Interviewer: What is the starting design, and how does it sit on its target, a DUF2777 domain-containing protein from Bacillaceae?

The target sequence is: MKQPKLQILKNQPRSFIYGTLECIDSQWVFFELDSDEAFRLEDVISESFEVEVNGNWEKALWVEENIVQLNGETYFLGDGDEIRVQKQLLKAYELLIEELDEAVLMQFTTQLNALDFSLYDCLYSCNTLYCLPADKNREGVNFLIFDNGDFICSVHHIFARGTVETDRFEFTLNTGKRLMITSLV

The 64-residue minibinder starts as: MEDFDVEELKEFAKHHGGLSKRFRKAIEGLEKGDEEAEKLAAKAMRRYRRYKDLMKSDKTFKKR

Here is the predicted structure of the unmutated complex.
Amino acid sequence: MKQPKLQILKNQPRSFIYGTLECIDSQWVFFELDSDEAFRLEDVISESFEVEVNGNWEKALWVEENIVQLNGETYFLGDGDEIRVQKQLLKAYELLIEELDEAVLMQFTTQLNALDFSLYDCLYSCNTLYCLPADKNREGVNFLIFDNGDFICSVHHIFARGTVETDRFEFTLNTGKRLMITSLV
Amino acid sequence: MEDFDVEELKEFAKHHGGLSKRFRKAIEGLEKGDEEAEKLAAKAMRRYRRYKDLMKSDKTFKKR
């Protein structure tokens, strides 16, 4: 996935899981924010692992135990260090995001955020675009369902991939009869 | 009513490491009658309980 799309994802509400580290009985434990659910540090480590240092989130490359590399320098994780891990998207949904033109994704994201939904609120994605033969005119409809904890939004993605490429997104909220049509050139 | 008291916290504080340090800090605040110390103690207690559960059975970290 290209950097502009990665930045869009990173900037979304609820894109990260936050928590703090504690050393207990010689073991490093991650406590998830609010729930205080406990996990072993090694089970939380990923490519999206970040540590807050001096008010800034820094990408951390795991070495071992509580040792990471921050900006090419060795850093020892300590008690109370704030950690965040970027959430993973479902594979079919991630592939759909990768297939969309960057401008199309930006417009879709803007409309979605205007309804108080995040790209990370997706519960379900049916990606039919990925399954179509690449050497034919491809057209169809994808389905997505979003849940922001208060409302549910279903999305119909009407697409065409031939001589002209088009994307249209139709939003339907469970609060009533709101239908929003987004047409992209 | 609190789910714990100072003596219970002191027993938990016997554990080494950062959580034990959190308990000691909470005990000091509770002896002063500090409302923030009650919140800290409750949080430390919950985290210790979660840690004990983790030591009994591993959990999968959900990245979603």

Designer: It lays its third helix and tail across a surface rich in strands. Binder K43, R46, R47 and R50 pair with acids among target E22, D36 and E37, while binder Y51 and L54 cover nonpolar patches. In the tail, D58 pairs with target R40, and F61 nestles among target I17, F30, F39, V44 and V85. Every structure here is computed rather than measured, and effects on binding are judged from how the modelled interfaces score.

Interviewer: What does the binder substitution R47M do?

Designer: Predicted affinity falls. In the parent, meaning the best design so far, R47 hydrogen-bonds to target T20, forms salt bridges with E22 and D36, and lies against F31. Methionine still touches E22 and F31 but makes none of those polar links, and binder R46 and R50 lose salt bridges too. This acidic site seems to need more than a long, greasy chain.

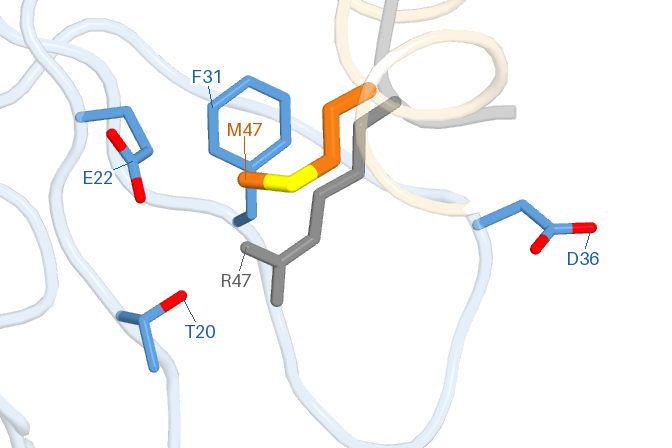
R47M beside target T20, E22, F31 and D36, with the old side chain gray, the new one orange and target residues blue. Dashes in these pictures mark polar contacts in a single prediction; only those that persist from model to model count as bonds in the text.

Interviewer: And R47Q+R64Q?

Designer: That mutant is far inferior by the score, and the model cannot place it with confidence. It gives up the charge at 47 and the arginine that rests on target L90 at the binder's tip. With both changed together, neither can take the blame alone.

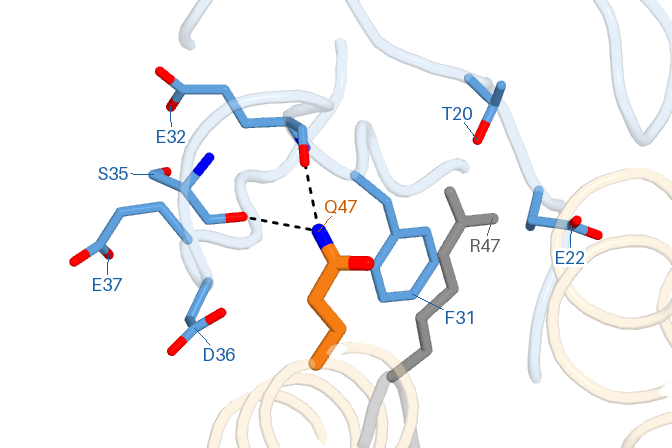
R47Q with target T20, E22, F31, D36 and nearby residues.

Interviewer: What about R47I on its own?

Designer: Predicted affinity drops sharply, again without a reliable placement. Isoleucine is short, branched and uncharged. Every replacement at 47 removes the positive charge, which suggests that arginine's reach to both target acids helps anchor the helix.

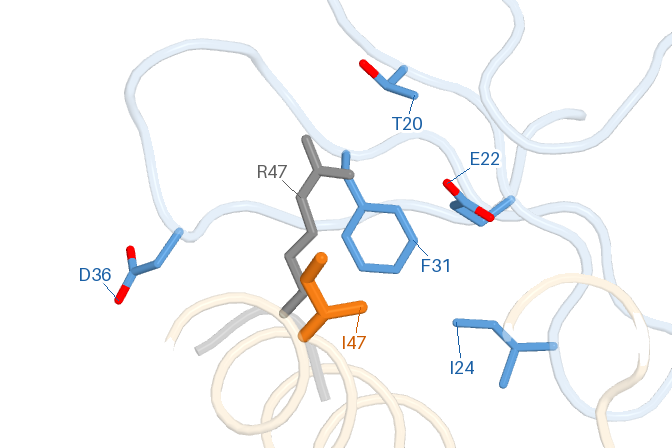
R47I with target T20, E22, I24, F31 and D36.

Interviewer: How does L19M fare, in the second helix?

Designer: Predicted affinity is essentially unchanged, so the parent stays. Leucine only grazes target E22 and C23, and methionine only grazes C23. Binder R50 gains a hydrogen bond to the backbone of target S35, without evident benefit.

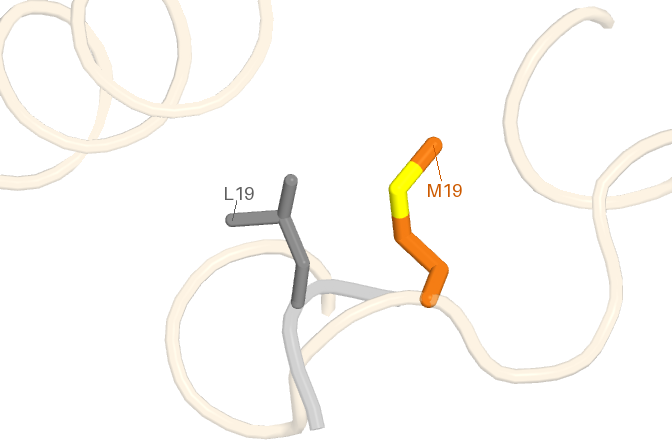
L19M, with the old binder laid onto the new pose.

Interviewer: What happens with K63R, in the tail?

Designer: The modelled interface improves, and this mutant becomes the parent. Lysine lies against target Q88 and shares a backbone hydrogen bond with it. Arginine keeps both contacts, adds a salt bridge to target E47 and hydrogen bonds to S48 and the Q86 backbone, and touches V85 and K87. Its broad guanidinium group can serve several partners at once, which probably outweighs binder F61 slipping off target V85.

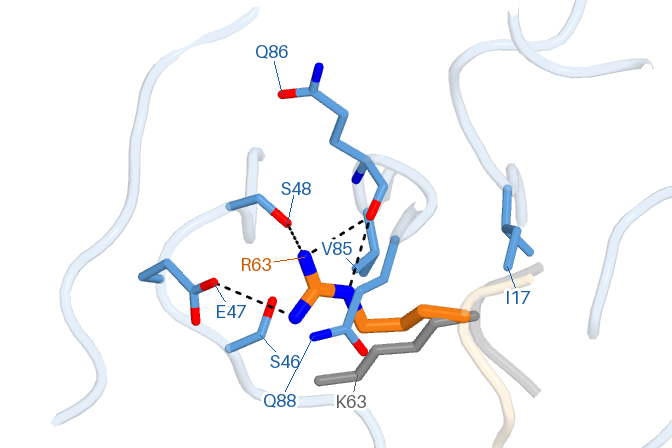
K63R with target S46, E47, S48, V85, Q86 and Q88 among the residues drawn.

Interviewer: And nearby, F61M?

Designer: It is predicted to destabilize the complex. The phenylalanine ring sits among target I17, F30, F39 and V44, whereas methionine finds no lasting contact. Binder K59 also loses its hold on target E37 and F39, and binder R63 its bond to target S48. I infer that the rigid ring fills this nonpolar patch and steadies the tail around it.

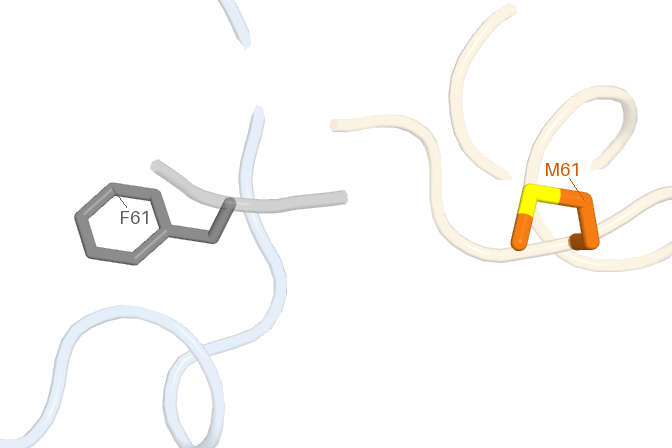
F61M, with the old binder laid onto the new pose.

Interviewer: What does K59I give?

Designer: Lower predicted affinity. Lysine pairs with target E37, hydrogen-bonds to the A38 backbone and leans on F39, and isoleucine does none of this. Binder F61 also comes away from target I17, F30 and V44, so positions 59 and 61 appear to support each other. New contacts from binder F12 and H16 to target I24 and D25 do not compensate.

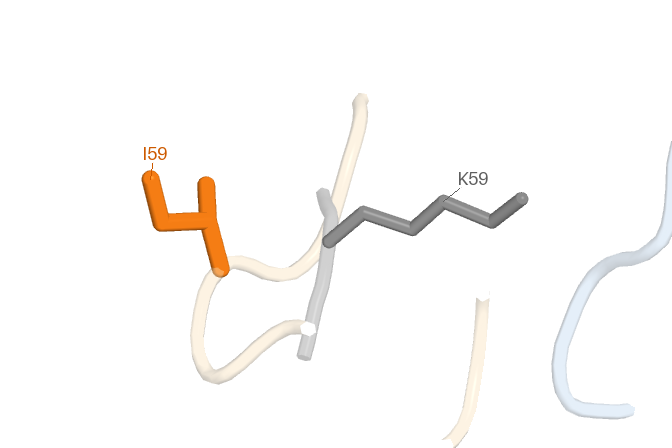
K59I, with the old binder laid onto the new pose.

Interviewer: How about S20T+Y51W?

Designer: Predicted affinity rises, and both substitutions are carried forward. In the second helix, S20 touches target E22, while threonine has no stable contact. In the third, tryptophan keeps tyrosine's contact with target I24 and trades D25 and V29 for F31. Binder F12 and H15 also settle against I24, and H15 makes a backbone hydrogen bond with target D25. A larger nonpolar cluster may explain the gain, but neither substitution is tested alone.

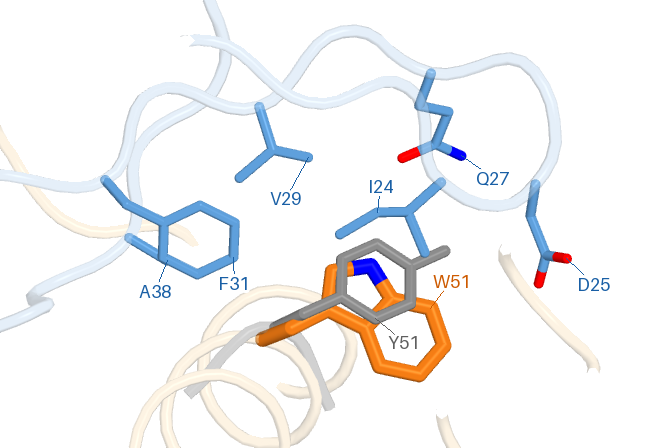
Y51W with target I24, D25, Q27, V29, F31 and A38.

Interviewer: What is the effect of G17P, in the loop before the second helix?

Designer: The modelled interface deteriorates. Neither residue holds on to the target, but binder H15 loses its contact with target I24 and its hydrogen bonds to D25. Proline restricts the backbone where glycine leaves it free, so it plausibly bends the loop away from a useful shape.

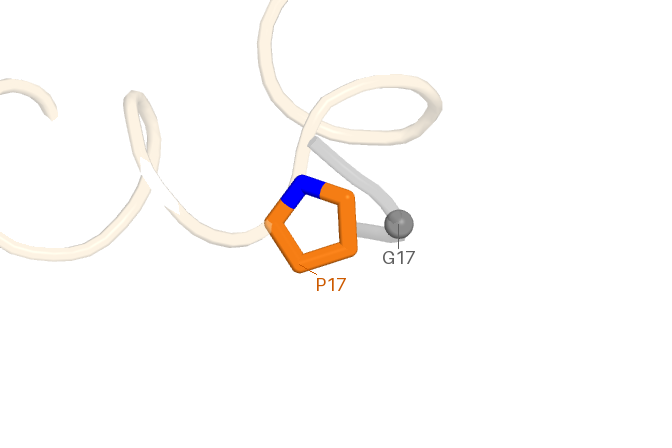
G17P, with the old binder laid onto the new pose.

Interviewer: Back on the third helix, what about R50N?

Designer: Predicted affinity is much lower. Arginine lies along target D36 and E37 and forms a salt bridge with E37. Asparagine manages only a hydrogen bond to the D36 backbone. Other contacts shift too, with binder F12 and H15 leaving target I24. A short, neutral side chain seems a poor match for these adjacent acids.

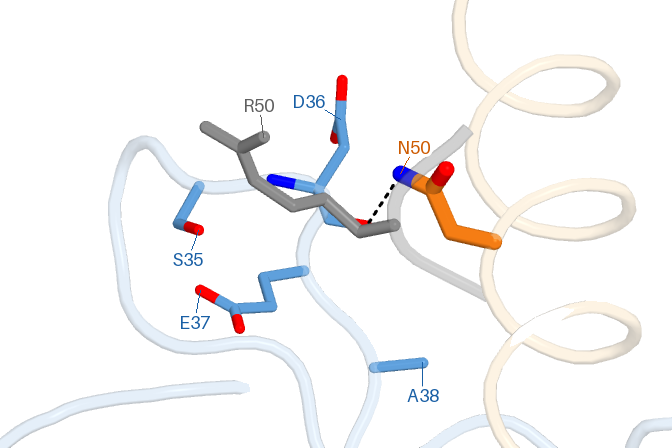
R50N with target S35, D36, E37 and A38.

Interviewer: And H16R, in the loop?

Designer: It is predicted to stabilize the complex, making it the new parent. Histidine hydrogen-bonds to target E22 and touches I24. With arginine there, the backbone of residue 16 bonds to target D25 instead. Binder G18 pairs its backbone with target C23, and binder L19 moves onto target I24 as F12 and H15 leave it. Arginine makes no salt bridge, so the gain seems to come from reseating the loop along the target's strand.

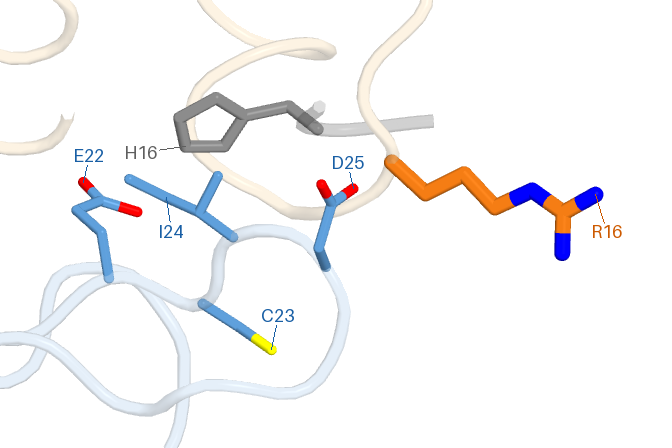
H16R with target E22, C23, I24 and D25.

Interviewer: What does F12Y do, in the first helix?

Designer: The mutant is inferior by the score. Phenylalanine has no persistent target contact in this parent, while tyrosine hydrogen-bonds to target E22 and touches I24, and binder R16 gains a salt bridge to E22. However, the backbone bonds from binder R16 and G18 to target D25 and C23 disappear. That pairing is apparently worth more than the new contacts.

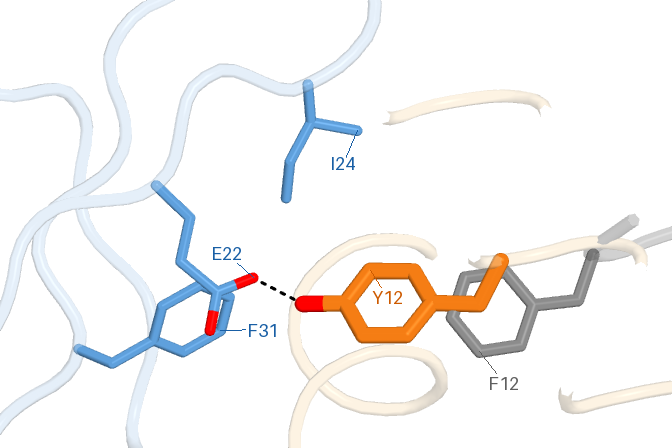
F12Y with target E22, I24 and F31.

Interviewer: And R22M, in the second helix?

Designer: Predicted affinity falls. Binder R22 forms a salt bridge with target E22, and methionine makes no sustained contact. Binder R50 also loses its bond to the backbone of target S35. The missing charge partner is the likeliest cause.

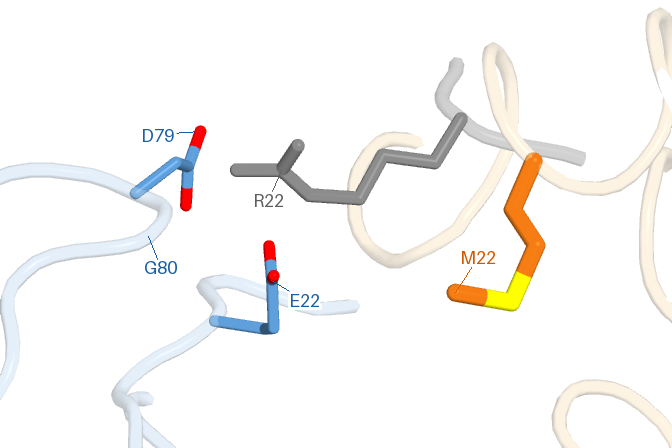
R22M with target E22, D79 and G80.

Interviewer: What about its neighbor, F23Q?

Designer: The modelled interface deteriorates badly. Neither side chain engages the target, so direct contacts do not explain it, although binder R16 and G18 again lose their backbone pairing. Phenylalanine may support the binder's own core and so position the loop, a job that polar glutamine would do poorly.

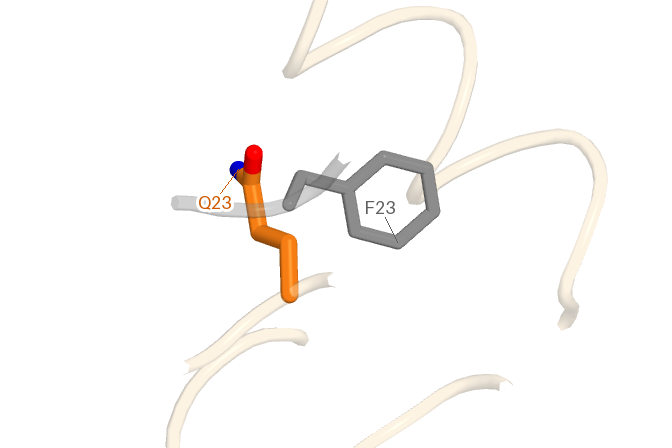
Close-up of the binder substitution F23Q.

Interviewer: How does R16Y turn out?

Designer: Predicted affinity falls steeply. Tyrosine merely brushes target I24, and the backbone bonds from position 16 to target D25 are gone. Binder L19 and R22 also lose contact with target I24 and E22, respectively. Histidine and tyrosine both trail arginine here, so a flexible, positive side chain may let the loop settle against this acidic edge more readily than a ring does.

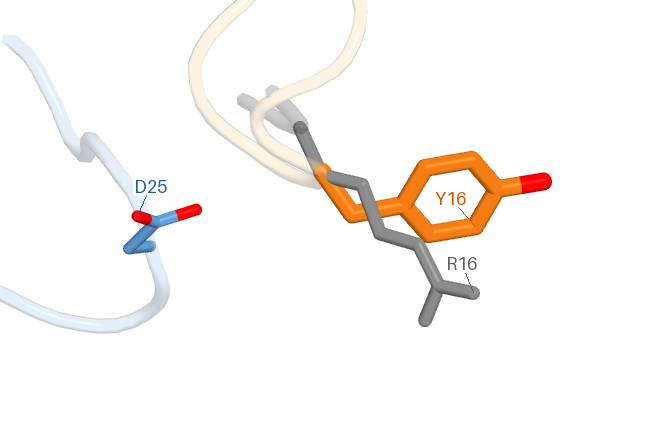
R16Y beside target D25.

Interviewer: Which design comes out best overall?

Designer: The one carrying H16R+S20T+Y51W+K63R. Its predicted affinity is far higher than the starting design's, and its interface is modelled with confidence.

Its sequence is: MEDFDVEELKEFAKHRGGLTKRFRKAIEGLEKGDEEAEKLAAKAMRRYRRWKDLMKSDKTFKRR

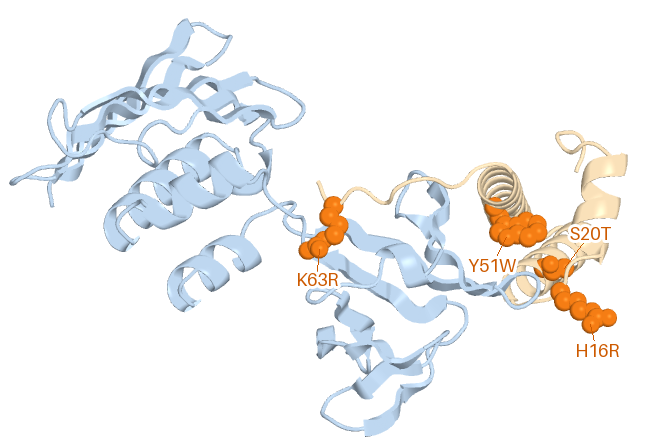
The whole final complex, with the target pale blue, the binder pale orange and side chains that differ from the start as orange spheres.

Interviewer: So what does this target want from a binder?

Designer: The predictions favor long, positive side chains facing its acids: binder R22 at target E22, R47 between E22 and D36, and R50 and K59 at E37. In the tail, they favor an aromatic ring at 61 for the patch around target F30 and F39, and arginine at 63 for hydrogen bonds to target S48 and Q86. Tryptophan at 51 suits target I24, though its evidence is shared with T20.

They also favor a loop whose backbone pairs with target C23 and D25, with arginine at 16, glycine at 17, and phenylalanine kept at 12 and 23. They argue against neutralizing those positive residues, stiffening the loop, making position 23 polar, or adding side-chain contacts at the expense of the backbone pairing.